Side-chain substitutions in a minibinder against a DUF3299 domain-containing protein

The surface covered by the binder is a patch of strands and adjoining loops on a DUF3299 domain-containing protein from Alphaproteobacteria, where hydrophobic side chains lie among polar ones. The binder is a helical protein of 82 residues. All structures and binding effects described here, however reasonable they seem, are computed predictions and not measurements.

Target sequence: MVEQGRVWRSALLAAGVVWAACGLSPSVHAQGTARPKPSEQVWVAAAPPPGGVSWAVLESTREIQRQKDGVTLSRPAFSPKVKALAAKRIKVSGYVMPLQNSARQTHFVLLAYPPDCPYHLNPAPMQFIEVRTVAPVAVKSGAQSFEGQLVLGGQDESGIFYRLTASREL

Starting binder sequence: SSEEEEVRRFLSGGEFDVARNVFVLLRDAEEEDIEFTVNEVTDQVYEFFRRRGFDVSRSVIYRVLREEAERVIRRYREARRR

In the starting model, the binder's second helix lays Val18, Asn21, Val22 and Leu25 against the target, while Glu32, Asp33, Phe36 and Thr37 of the third helix meet the target loop around Leu99, Gln100 and Asn101. Each variant is made from the best design so far, called the parent, and is compared with it.

1. The Phe36Met variant's affinity for the target is estimated to be far lower than that of the parent. Phe36, in the third helix, rests against the target's Pro98, Leu99, Gln100 and Asn101. With methionine there, no bound arrangement can be modelled with confidence. A flexible chain is probably a poor replacement for a broad, rigid ring lying across this stretch, even though both are hydrophobic.

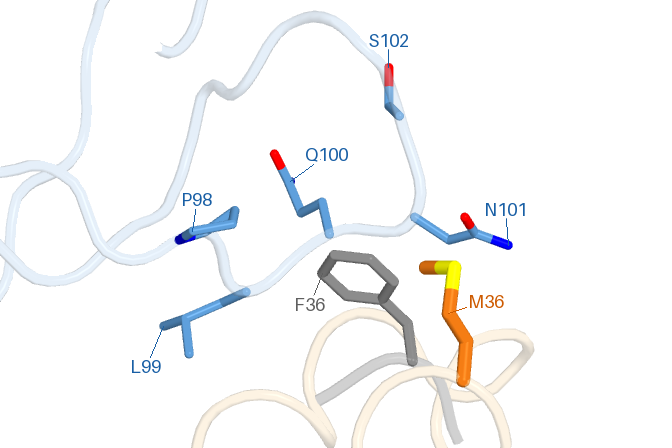
Phe36Met laid onto the parent's pose near target Pro98 to Ser102, with the old side chain in gray, the new one in orange and target residues in blue. Throughout, dashed lines are the polar contacts of just the one model drawn; the discussion ignores those that don't recur across predictions.

2. Against the target, the Phe10Asp form is predicted to perform on a par with the parent. Neither side chain at this first-helix position keeps a stable contact with the target, which may be why so drastic a change in chemistry is tolerated. The binder moves and its Val24 reaches the target's Ile160, with no evident benefit. The starting design remains the parent.

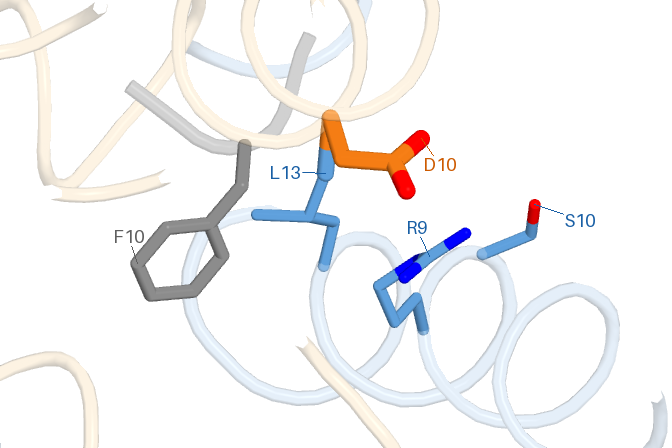
Phe10Asp near target Arg9, Ser10 and Leu13, with the parent laid onto the variant's pose.

3. With Asn21Arg in place, the binder appears in the prediction to outbind the parent. Asn21, in the second helix, packs only against the target's Phe128. Arginine keeps that contact, extends along Pro125, Gly159 and Ile160, and forms a salt bridge with Glu63 and a hydrogen bond with Ser74. The site seems suited to a long side chain whose hydrocarbon stem covers nonpolar surface while its charged tip reaches polar partners. As the binder resettles, its Arg27 also leaves the like-charged vicinity of the target's Arg163. Asn21Arg is carried forward.

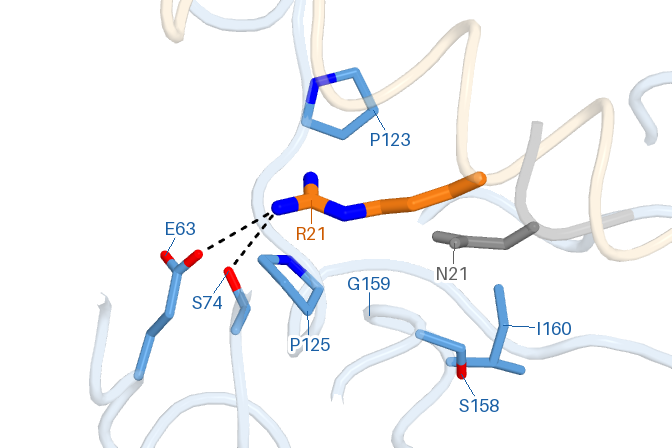
Asn21Arg among target Glu63, Ser74, Pro125, Gly159 and Ile160.

4. The Val22Ile variant is expected to show binding comparable to the parent's. Valine and isoleucine at this second-helix position both pack against the target's Met97, so the extra methylene finds no new partner. Binder Arg27 again lies near the target's Arg163. The substitution is not retained.

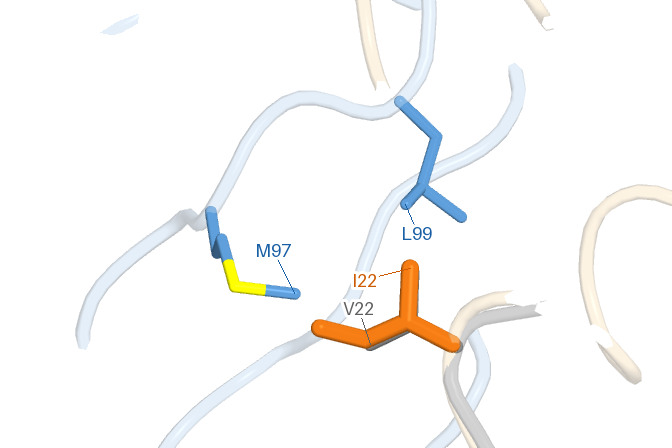
Val22Ile beside target Met97 and Leu99.

5. The next substitution is Asp33Glu, and the resulting design is modelled as a looser binder than the parent. Asp33, in the third helix, packs against the target's Gln100 and hydrogen-bonds to the backbone of Asn101. Glutamate gives up that bond for one to His107, and lies against Leu99 and Gln100. In the altered pose, binder Arg27 pairs with the target's Glu130 but remains near Arg163. The backbone of binder Gly14 and Glu15 loses its hydrogen bonds to the target's Asn122, and Val18 leaves Pro123. Since the charge is unchanged, side-chain length is the likely difficulty.

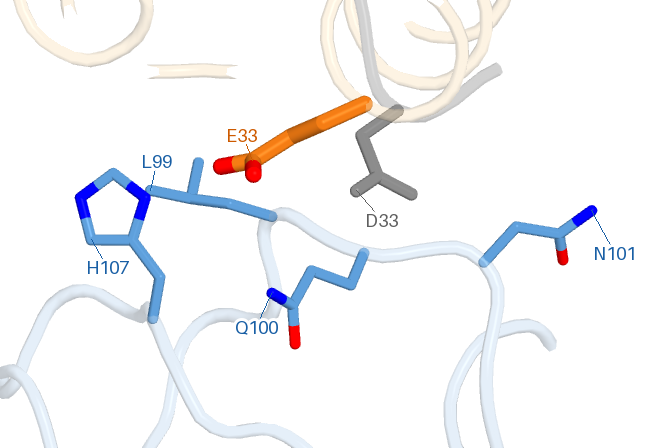
Asp33Glu with target Leu99, Gln100, Asn101 and His107.

6. For Glu32Phe, the estimated affinity falls far below that of the parent. Glu32, in the third helix, both packs against and hydrogen-bonds to the target's Asn101, whereas phenylalanine cannot make that bond and finds no lasting contact. The binder is displaced, so that its Asp33 leaves Gln100, its Arg21 loses the bond to Ser74, and its Glu15 loses the bond to Asn122. A polar partner for Asn101 may therefore help to position the whole interface.

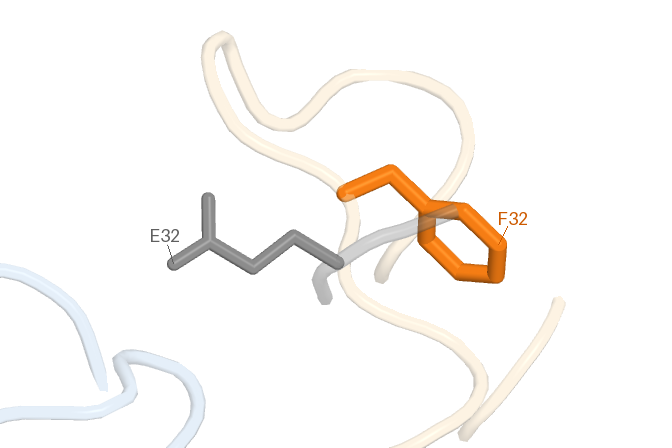
Glu32Phe, with the parent laid onto the variant's pose and no target residue close enough to be drawn.

7. The Leu26Lys form is computed to perform worse against the target than the parent. Leu26, in the second helix, only grazes the target's Leu99, while lysine packs against it and hydrogen-bonds to its backbone. Binder Leu25 also reaches Val109, and Arg27 pairs with Glu130, though close to Arg163. However, the accompanying movement breaks the salt bridge from Arg21 to the target's Glu63, the bond from Glu15 to Asn122 and the packing of Val18 on Pro123. These losses apparently outweigh the local gain.

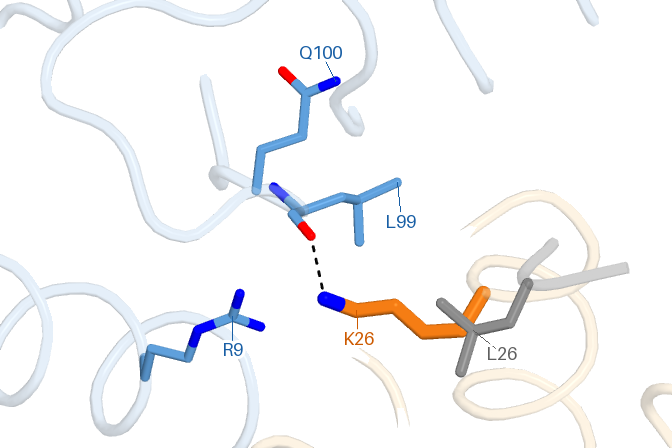
Leu26Lys near target Arg9, Leu99 and Gln100.

8. With Val18Ala in place, the binder is predicted to outbind the parent. Val18, in the second helix, packs against the target's Asn122 and Pro123. Alanine preserves both contacts and, as the pose adjusts, adds a hydrogen bond from its backbone to Asn122. The smaller side chain plausibly lets the main chain approach this loop more closely, and alanine also favors helical structure more than valine does. Val18Ala joins Asn21Arg in the parent.

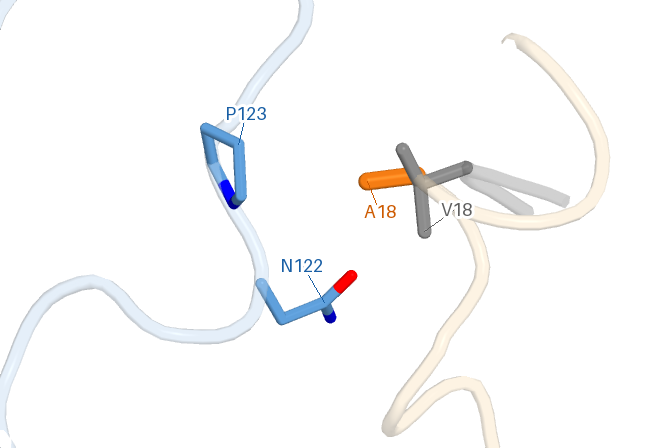
Val18Ala against target Asn122 and Pro123.

9. The Arg51Glu variant will presumably show weaker binding than the parent, going by the prediction. Arg51, in the third helix, makes only marginal contact with the target's Leu121, and glutamate makes none that persists. The binder shifts on reversal of this charge, but the contacts do not explain the decline.

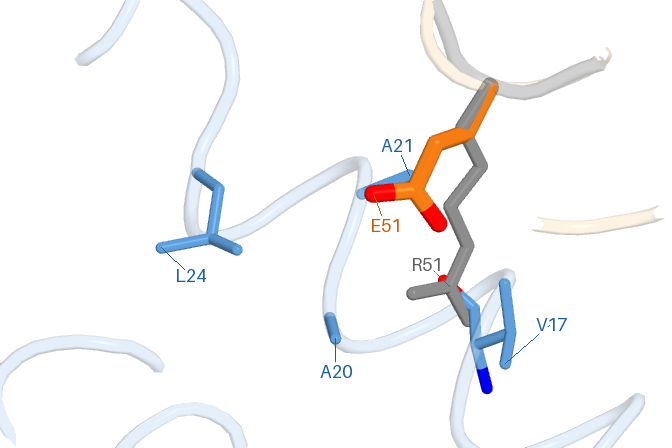
Arg51Glu near target Val17, Ala20, Ala21 and Leu24, with the parent laid onto the variant's pose.

10. Phe16Leu is evaluated next, and the resulting design is predicted to bind about as tightly as the parent. Phe16, in the loop before the second helix, packs against the target's Leu121 in the starting design but merely brushes Asn122 in the present parent. Leucine has no consistent contact, so little seems to be lost. In the new pose, binder Phe48 meets Leu121 and Arg21 bonds to the backbone of Pro123, while Arg27 nears Arg163. The parent is unchanged.

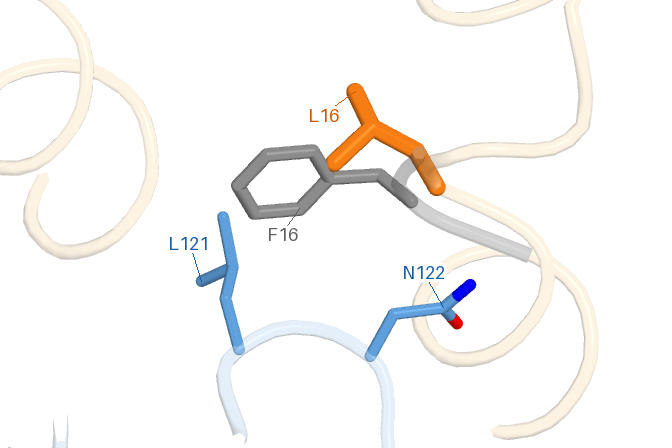
Phe16Leu near target Leu121 and Asn122.

11. The affinity of the Leu25Phe variant is estimated to be much lower than the parent's. Leu25, in the second helix, fits against the target's Leu99, Glu130 and Ile160. Phenylalanine touches these as well as Val109 and Phe128, but the binder is repositioned. Its Arg21 loses the bond to Ser74 and gains one to the backbone of Pro123, Ala18 leaves Pro123, and Gly14 releases Asn122. Binder Arg27 pairs with Glu130 but approaches the target's Arg132. The ring is probably too bulky, enlarging its own contact at the expense of the surrounding fit.

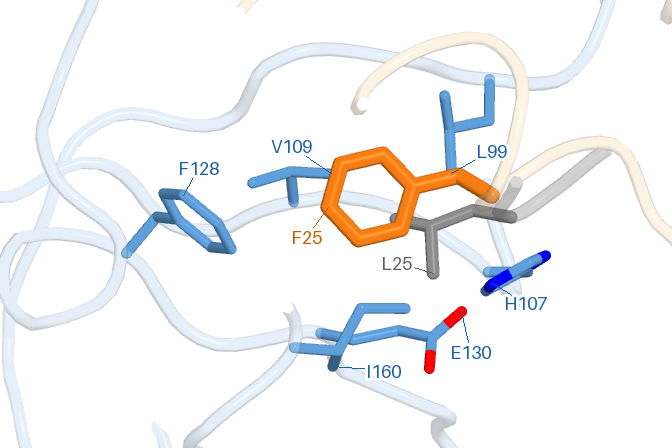
Leu25Phe among target Leu99, Val109, Phe128, Glu130 and Ile160.

12. Against the target, the Arg21Val form is expected to perform worse than the parent. Valine still touches the target's Phe128 and Gly159, but gives up arginine's packing on Pro125 and Ile160 and its polar bonds to Glu63 and Ser74. Binder Ala18 no longer packs on Asn122 and Pro123, and Val22 leaves Met97. Binder Arg27 bridges to Glu130, with the positive Arg132 and Arg163 nearby. Like asparagine earlier, valine seems to lack the reach and charge that this site rewards.

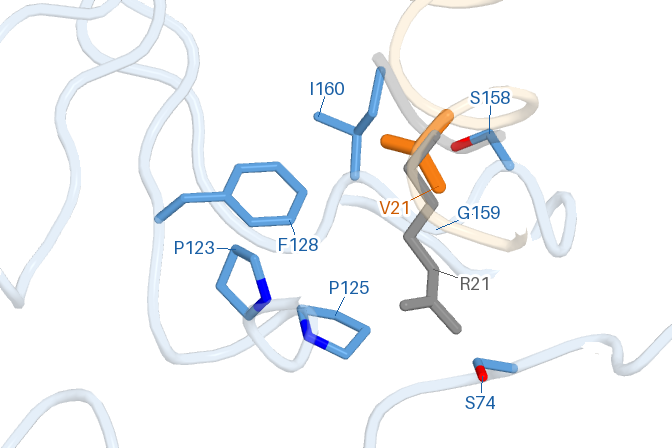
Arg21Val among target Ser74, Pro125, Phe128, Gly159 and Ile160.

13. With Asp33Leu in place, the modelled binder appears to underperform the parent by a wide margin. Leucine cannot reproduce aspartate's hydrogen bond to the Asn101 backbone, and it abandons Gln100 for the target's Trp8 and Leu12. In the rearranged complex, binder Gly14 and Ala18 lose their backbone bonds to Asn122. New bonds from Arg21 to Asn122 and the Pro123 backbone, and packing of Leu25 on Val109, do not compensate. Taken with Asp33Glu, this suggests that the position needs a hydrogen-bond acceptor on a short side chain.

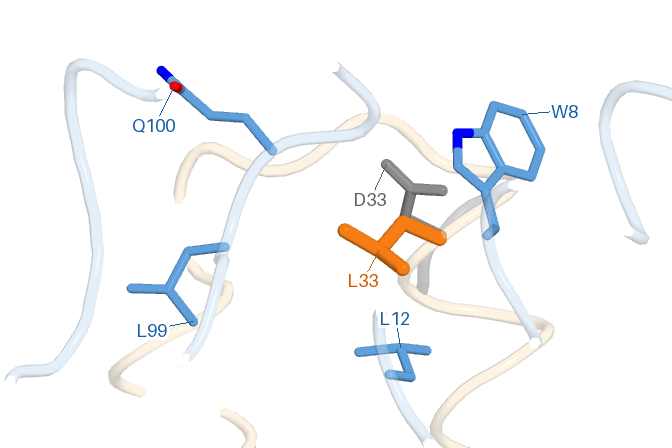
Asp33Leu with target Trp8, Leu12, Leu99 and Gln100, the parent being laid onto the variant's pose.

14. The Arg58Ser variant is predicted to show binding on par with the parent. Position 58, in the fourth helix, has no sustained contact with the target as either arginine or serine, which is consistent with its tolerance. The pose changes and binder Gly14 loses its bond to the target's Asn122, without a discernible penalty. The substitution is not adopted.

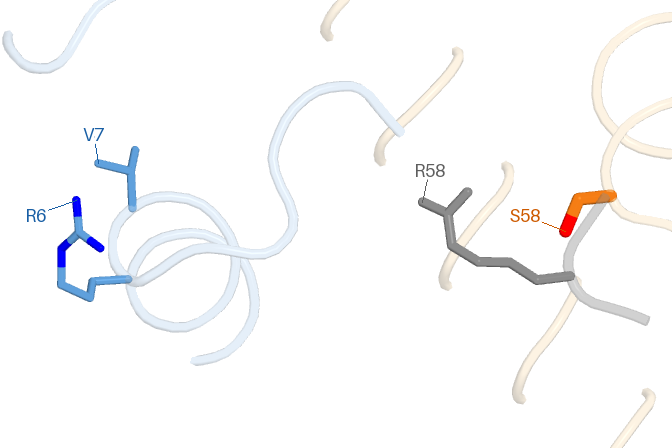
Arg58Ser near target Arg6 and Val7.

15. The substitution under evaluation is Val22Ala, and it yields a looser binder than the parent in the computed comparison. Valine packs against the target's Met97, whereas alanine holds no stable contact and the binder shifts. Because isoleucine keeps the contact and is tolerated, the likely requirement is a hydrophobic side chain large enough to reach the methionine.

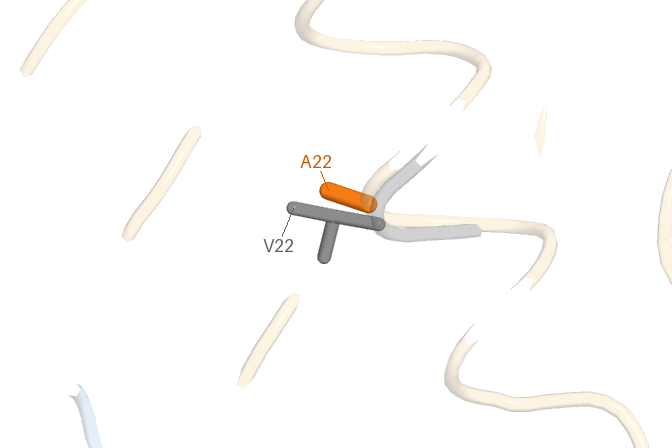
Val22Ala, with the parent laid onto the variant's pose and no target residue within drawing range.

The best design overall carries Val18Ala and Asn21Arg. It is predicted to bind far better than the starting design, and its interface is modelled with confidence.

Final binder sequence: SSEEEEVRRFLSGGEFDAARRVFVLLRDAEEEDIEFTVNEVTDQVYEFFRRRGFDVSRSVIYRVLREEAERVIRRYREARRR

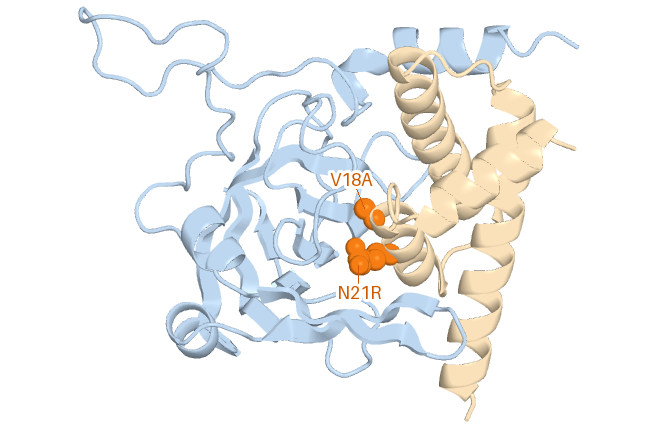
The final complex, with the target in pale blue, the binder in pale orange and the Val18Ala and Asn21Arg side chains as orange spheres.

For this target, the predictions favor an interface carried by the binder's second and third helices. In the second, position 18 is best kept small, beside Asn122 and Pro123, and position 21 calls for a long, positive side chain that reaches Glu63 and Ser74. Position 22 needs valine or isoleucine against Met97, and leucine suits position 25, between Leu99, Glu130 and Ile160. In the third helix, the favored residues are glutamate at 32 and aspartate at 33, both bonding to Asn101, and phenylalanine at 36, lying across Pro98 to Asn101. Binder Thr37 bonds to the Leu99 backbone, but its importance is untested. Positions 10, 16 and 58 tolerate the changes tried.

The predictions disfavor hydrophobic replacements at 21, 32 and 33, a longer acid at 33, alanine at 22, an aromatic ring at 25, lysine at 26, methionine at 36 and, for unclear reasons, glutamate at 51. New contacts are not in themselves a sign of progress: the salt bridge from binder Arg27 to Glu130 arises only in variants with weaker predicted binding. A substitution is favored when it improves its own site while preserving the rest of the interface.